# A minibinder interface on a Streptomyces DOMON domain protein

The binder covered a stretch of β-sheet on its target, a DOMON domain-containing protein from an unclassified Streptomyces, together with the neighbouring loops. This surface mixed aromatic side chains with small residues and exposed backbone. The starting design was a 64-residue minibinder.

Target sequence: MAVLLLTVAVVQTGTANASTRAPASFVEMTEKWSGTAVVRLWWNTSNGGIHAEYYDPGNTDHSVWVGIYDATTRQIITQSATYGPGPINTGEVFTAHSIFACGGGGRVPQFCTGNT

Starting binder sequence: MKILNLGYFELPVKSEDEIEKVKKEIAKELGVSADDYSQPQVFEKDGELWALFIPNNPDVLPAQ

The two are predicted to dock like this:
Amino acid sequence: MAVLLLTVAVVQTGTANASTRAPASFVEMTEKWSGTAVVRLWWNTSNGGIHAEYYDPGNTDHSVWVGIYDATTRQIITQSATYGPGPINTGEVFTAHSIFACGGGGRVPQFCTGNT
Amino acid sequence: MKILNLGYFELPVKSEDEIEKVKKEIAKELGVSADDYSQPQVFEKDGELWALFIPNNPDVLPAQ
């Protein structure tokens, strides 16, 4: 007799990126993957701010970082870093300029999103 | 043409006082300006300090 309880799934993982990574007012603008690592840009619909996120569940032993860069000057605007896989988020930037985000950590070489 | 290029550095340091020394040594070795890196982020792992140097422009670090 199968234990067919429609019990809540035991390991109902909230690992779904879209469900809880950002407040409900955020919309993903772009992302880039490198293996298990991802860099994302998020648009805050409540105020127009944009922030970047980096997450690499495969990187438990090294720091991870993410930065937002101006697409024209290619200079960093803001950055954030933490120990472990993240996710790590930058503060918000408010700009009409085209931007992109880059990140990396441990064994993952720097990689970048496309421009907004 | 170098085949290894992470684009950033994570290096052990003995103390926060040595961070600028390490930054200058790396910049000198690579032929770039130390000002091409952000202020370092410092992390502790198993009692050791590690400094992370993020490029101010993704094109700063040569291919390795």

All structures were computed, and the effect of each change was inferred from prediction rather than measured. Every mutant was built on and compared with the baseline, the best design up to that point. Changes always refer to the binder.

## The loops flanking the binder's sheet

The first mutant, P58Y, replaced a loop proline that rested against target Y69, R74, F100 and C102 and hydrogen-bonded through its backbone to Q110. There was reason to expect weaker binding. The tyrosine formed backbone hydrogen bonds with target R74, but lost the C102 contact and the bond to Q110. A compact, rigid ring probably suited this partly aromatic pocket better.

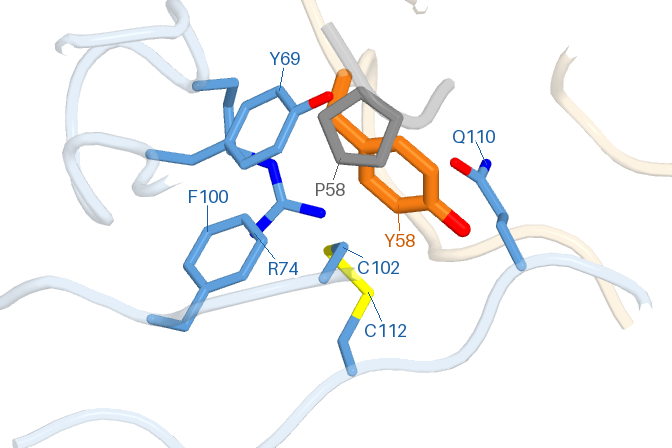
P58Y near target Y69, R74, F100 and C102, with the old side chain in gray, the new in orange and target residues in blue. In every panel, a dashed line is a polar contact in that particular model; the text follows the consensus of the predictions, so the two can differ.

Y8T+D59T altered two loops. Binder Y8 had lain against target W65, G104, G105, P109 and Q110 and hydrogen-bonded to the backbone of G105, G106 and V108, while binder D59 formed a salt bridge with target R74. Predicted binding was reduced. The complex could not be modelled reliably, so the new contacts were unknown. Threonine has neither tyrosine's reach nor aspartate's charge, and either loss might have mattered.

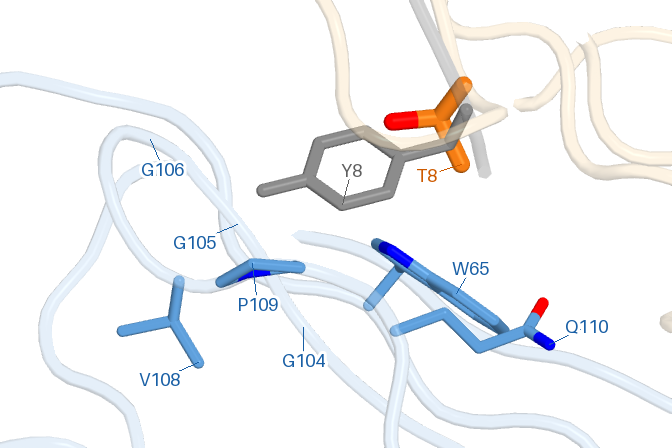
Y8T near target W65, G104, G105, G106 and P109.

Y8M+P58Y combined the pocket change with another replacement for the tyrosine on the target's glycine-rich loop. The pair made for a worse predicted binder. Y58 touched target C102 and C112 this time, but M8 retained only W65, and binder L6 lost its backbone bond to target Q110. Methionine lacks the hydroxyl that presumably anchored this region, although P58Y was already unfavorable alone.

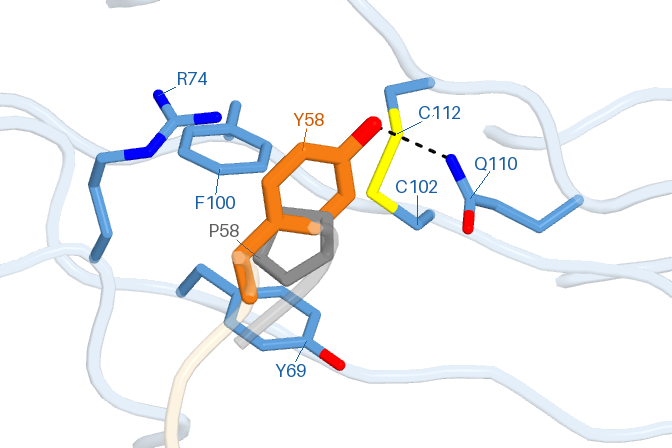
P58Y near target Y69, R74, F100, C102 and C112.

## The helix and the third strand

I26V shortened a residue in the binder's first helix that had no lasting contact with the target. It likely left complex formation unaffected. The valine also stayed clear of the interface, and the loss of a methyl group was apparently tolerated.

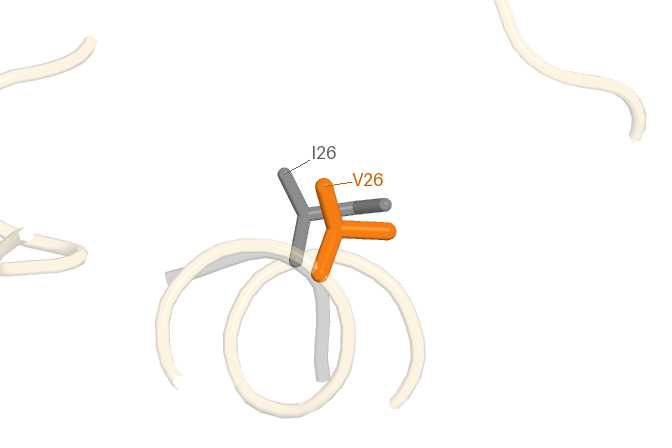
I26V, with no target residue close enough to be drawn.

L52W+N57W placed tryptophans where binder L52 had met target W65 and binder N57 had met target R74. There was reason to expect much weaker binding. No dependable arrangement of the complex emerged. The bulky rings may have crowded the interface, but their effects could not be separated.

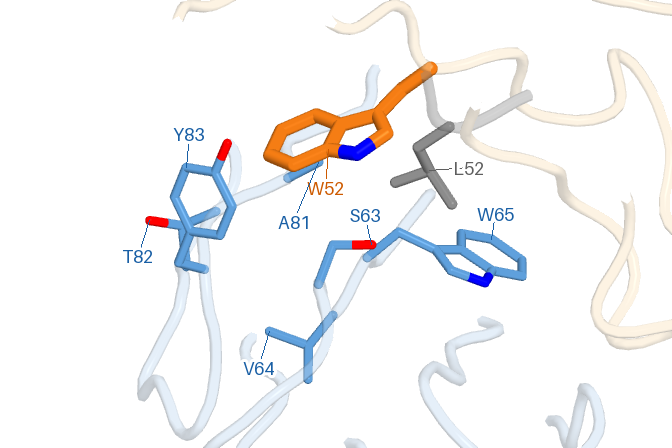
L52W near target S63, W65 and A81.

## The central sheet and the chain ends

Q41F+A63L changed a second-strand glutamine that touched target A81 and an alanine near the binder's C-terminus with no persistent target contact. Predicted binding improved, and this mutant became the baseline. F41 spread across target S63, A81 and T82, taking over the last two from binder F43, while L63 reached target P109. Small side chains plausibly left room on the sheet for a flat ring, though either change could have supplied the gain.

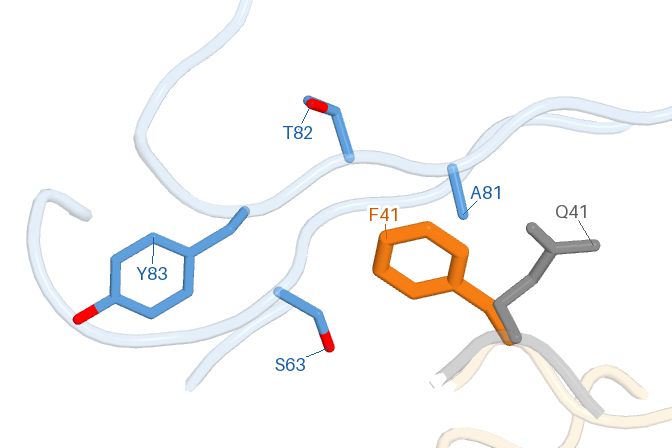
Q41F near target S63, A81, T82 and Y83.

I54H+L63V replaced the isoleucine against target W65 and the new leucine against target P109. The result was an essentially unchanged predicted binder, and neither change was kept. H54 touched target W65 and Q79, and V63 still met P109. The preserved packing suggested some latitude at both positions.

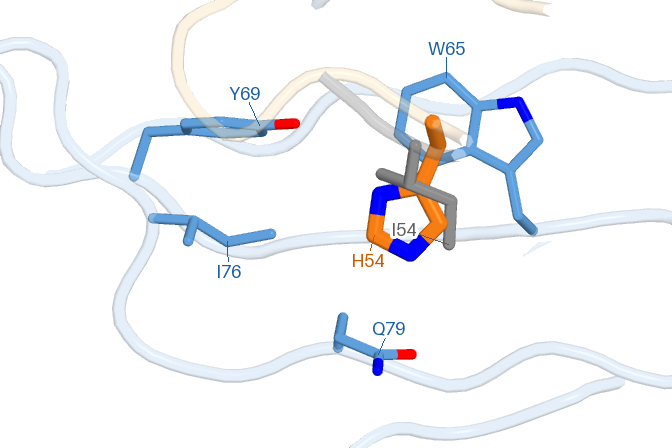
I54H near target W65, Y69, I76 and Q79.

E10K+F43I altered two strands. Binder E10 had hydrogen-bonded to target H62 and to both the side chain and backbone of S63, while binder F43 lay against target S63 and Y83. The pair likely disfavored complex formation strongly. K10 only grazed its surroundings, I43 scarcely reached target Y83, and binder L6 lost its hold on target R107, P109 and Q110. Lysine cannot accept hydrogen bonds as glutamate does, and isoleucine lacks a ring, so both may have contributed.

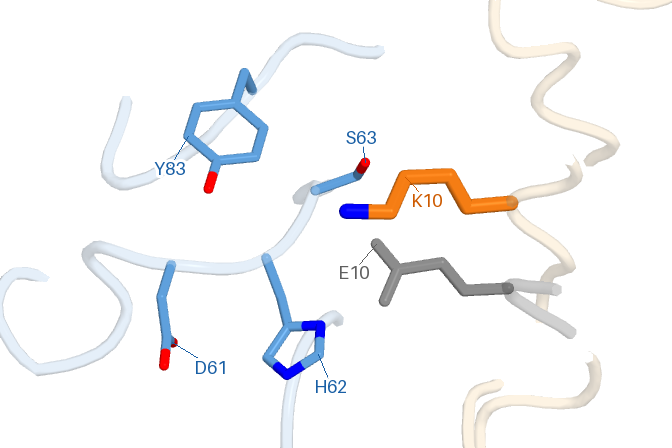
E10K near target D61, H62, S63 and Y83.

F43H exchanged the ring against target S63 and Y83 for a smaller, polar one. There was reason to expect neither stronger nor weaker binding, and the baseline stood. H43 kept Y83 and hydrogen-bonded to S63, a gain perhaps offset by the lost contacts of binder L6 with target R107 and binder E10 with target H62.

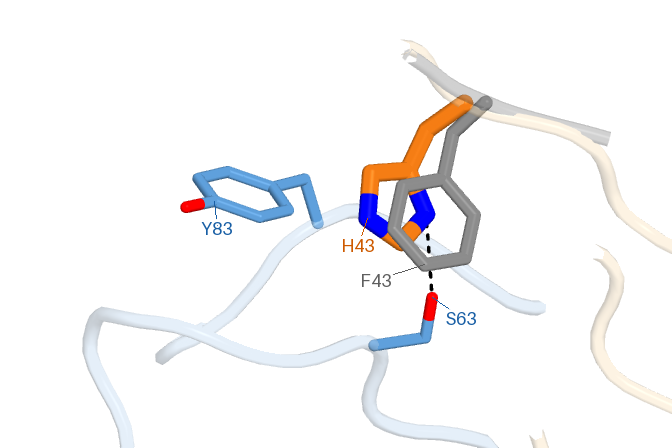
F43H near target S63 and Y83.

In L6K+Q39Y, the outgoing leucine had touched target R107 and P109 and paired with the backbone of Q110, whereas the glutamine only brushed target Q79. Binding was predicted to improve, and both changes entered the baseline. K6 kept P109 and the backbone pairing, and added a hydrogen bond to the backbone of target G106. Y39 made no stable contact, but its neighbour P40 now met target Q79, and binder F41 reached target Y83. Lysine may have suited the exposed carbonyls of the target loop, or tyrosine may have helped indirectly.

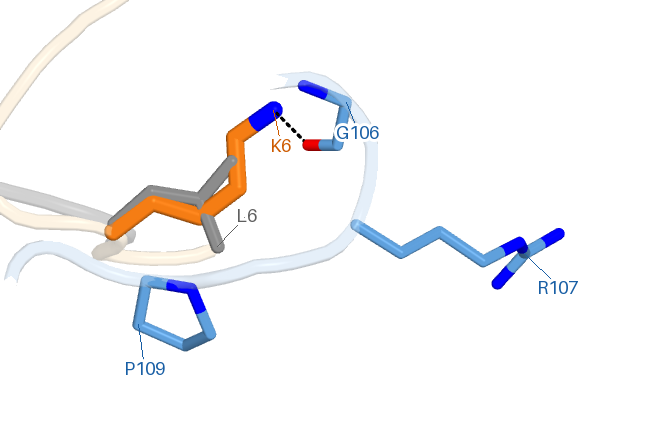
L6K near target G106, R107 and P109.

F43H was then tried on this baseline, where the phenylalanine still lay against target S63 and Y83. It made for a better predicted binder and was retained. Histidine again hydrogen-bonded to S63 while keeping Y83, which suggested that a polar ring suited this pair of neighbours. The contacts did not clearly explain why it helped only in this background.

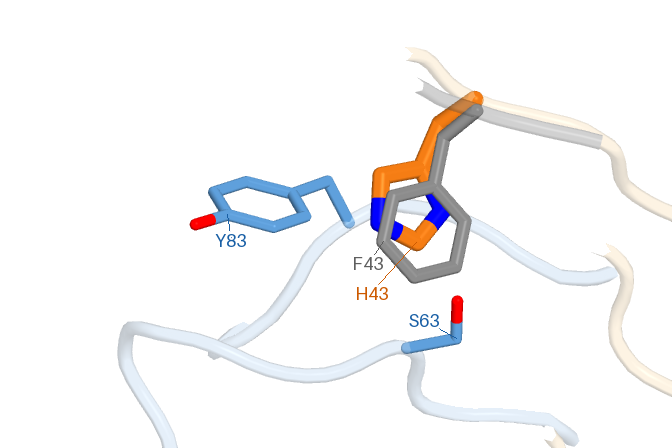
F43H near target S63 and Y83.

E10R+F41Y replaced the glutamate bonded to target S63 and the phenylalanine covering target S63, A81, T82 and Y83. Together they likely disfavored complex formation by a wide margin. R10 made no sustained contact, Y41 lost Y83, and binder K6 and Y8 lost hydrogen bonds to target Q110 and G106, respectively. As with E10K, a hydrogen-bond acceptor had given way to a positive charge. This was a plausible common cause, though neither mutant isolated it.

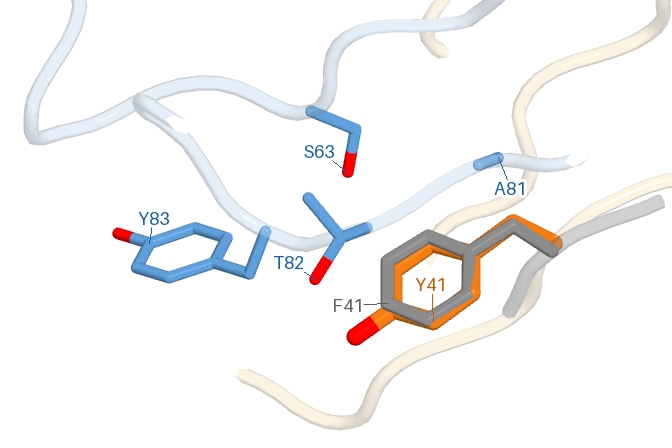
F41Y near target S63, A81, T82 and Y83.

F41G removed the side chain from that same patch of target sheet. There was reason to expect far weaker binding. Glycine kept none of the ring's contacts, and a new one between binder K45 and target D61 evidently did not compensate. The ring's packing was probably central to the interface, although glycine may also have loosened the strand.

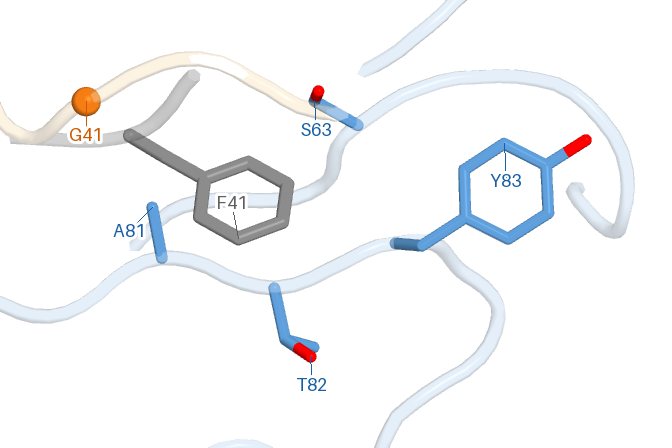
F41G near target S63, A81, T82 and Y83.

## The loop after the third strand

N56M changed an asparagine that lay against target I76 and paired with its backbone. Predicted binding was reduced. Methionine preserved both interactions, but binder P40 lost target A81 and binder F41 lost target Y83. The local contacts offered no explanation, and the binder may have shifted on the sheet.

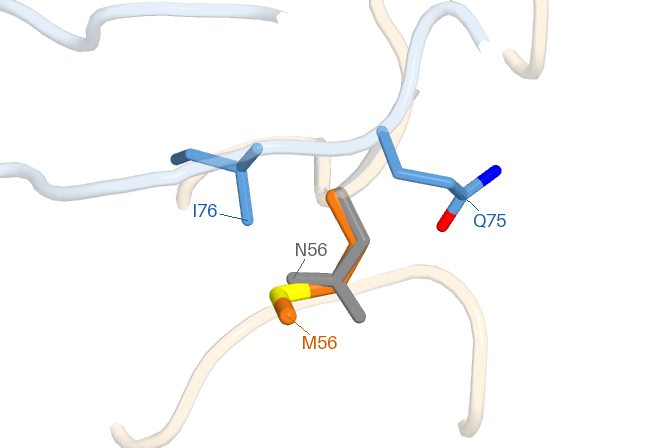
N56M near target Q75 and I76.

N57E put a negative charge in place of the asparagine resting on target R74. It made for a much worse predicted binder. E57 kept R74 and added a hydrogen bond to target Q75, but formed no salt bridge. Elsewhere, binder K6, P40 and F41 lost target P109, A81 and Y83, respectively. The new bond may have come at the expense of the overall fit, though the contacts did not account for so large a decline.

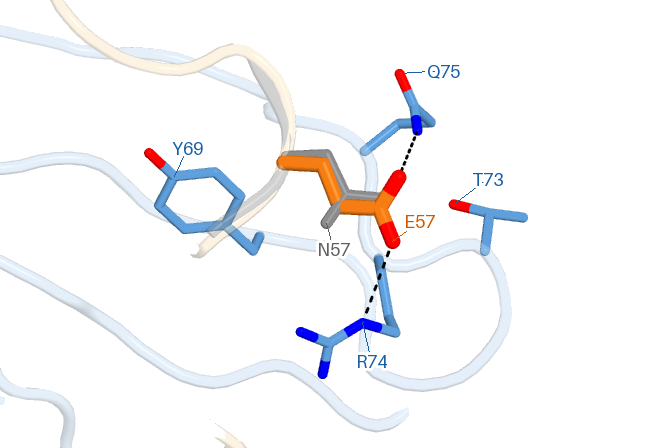
N57E near target T73, R74 and Q75.

P58S returned to the proline seated among target Y69, R74, F100 and C102. The change likely disfavored complex formation heavily. Like tyrosine in the first mutant, serine bonded to target R74 through the backbone while losing C102 and the bond to Q110. Binder N56 also stopped packing against target I76. With both a larger and a smaller residue faring worse, proline's shape and backbone restraint seemed to matter.

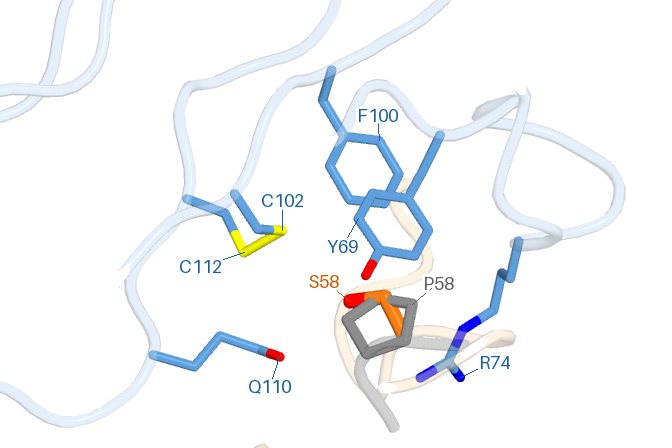
P58S near target Y69, R74, F100 and C102.

N56Y substituted an aromatic ring for the asparagine paired with target I76. There was reason to expect weaker binding. Y56 kept the I76 interactions, but the same P40 and F41 contacts disappeared as with methionine, along with that of binder Y8 with target V108. Neither larger residue found a new partner, and asparagine may simply have supported the loop's conformation better.

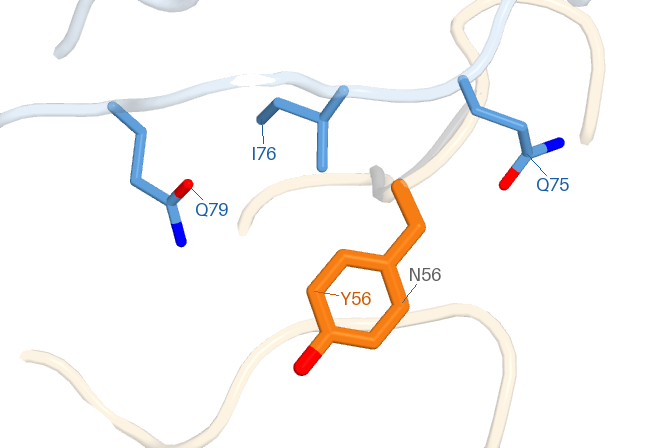
N56Y near target Q75, I76 and Q79.

## What the target wanted from a binder

The best design carried L6K+Q39Y+Q41F+F43H+A63L. It was predicted to bind far better than the starting design, and its interface was modelled with confidence.

Final binder sequence: MKILNKGYFELPVKSEDEIEKVKKEIAKELGVSADDYSYPFVHEKDGELWALFIPNNPDVLPLQ

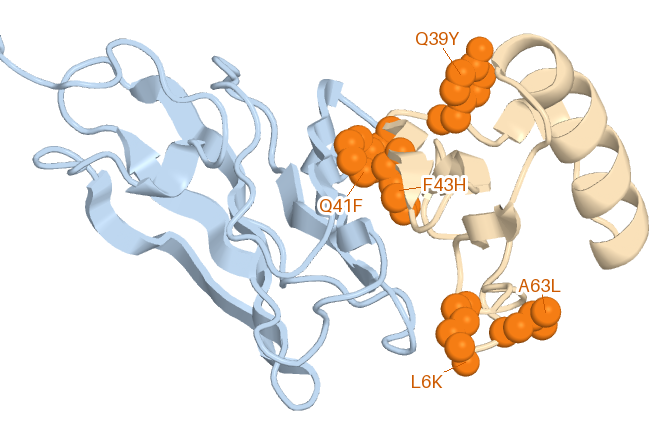
The whole final complex, with the target in pale blue, the binder in pale orange and side chains that differ from the start as orange spheres.

The predictions favored phenylalanine at binder position 41, covering target S63, A81, T82 and Y83, and proline at 58, in the pocket formed by target Y69, R74, F100 and C102. Single changes supported both, as well as asparagine at 56 and 57. Histidine at 43, bonded to target S63, was neutral in one background and helpful in another.

Evidence from paired changes was less direct. It favored tyrosine at 8 and lysine at 6 along the target's glycine-rich loop, glutamate at 10 beside target S63, leucine at 52 against target W65, and aspartate at 59 opposite target R74. Positions 26, 54 and 63 tolerated the substitutions tried.

The predictions argued against stripping the ring from 41, replacing P58, enlarging N56 or making 57 acidic. More tentatively, they disfavored a positive charge at 10, a non-aromatic residue at 8 or 43, and paired tryptophans at 52 and 57.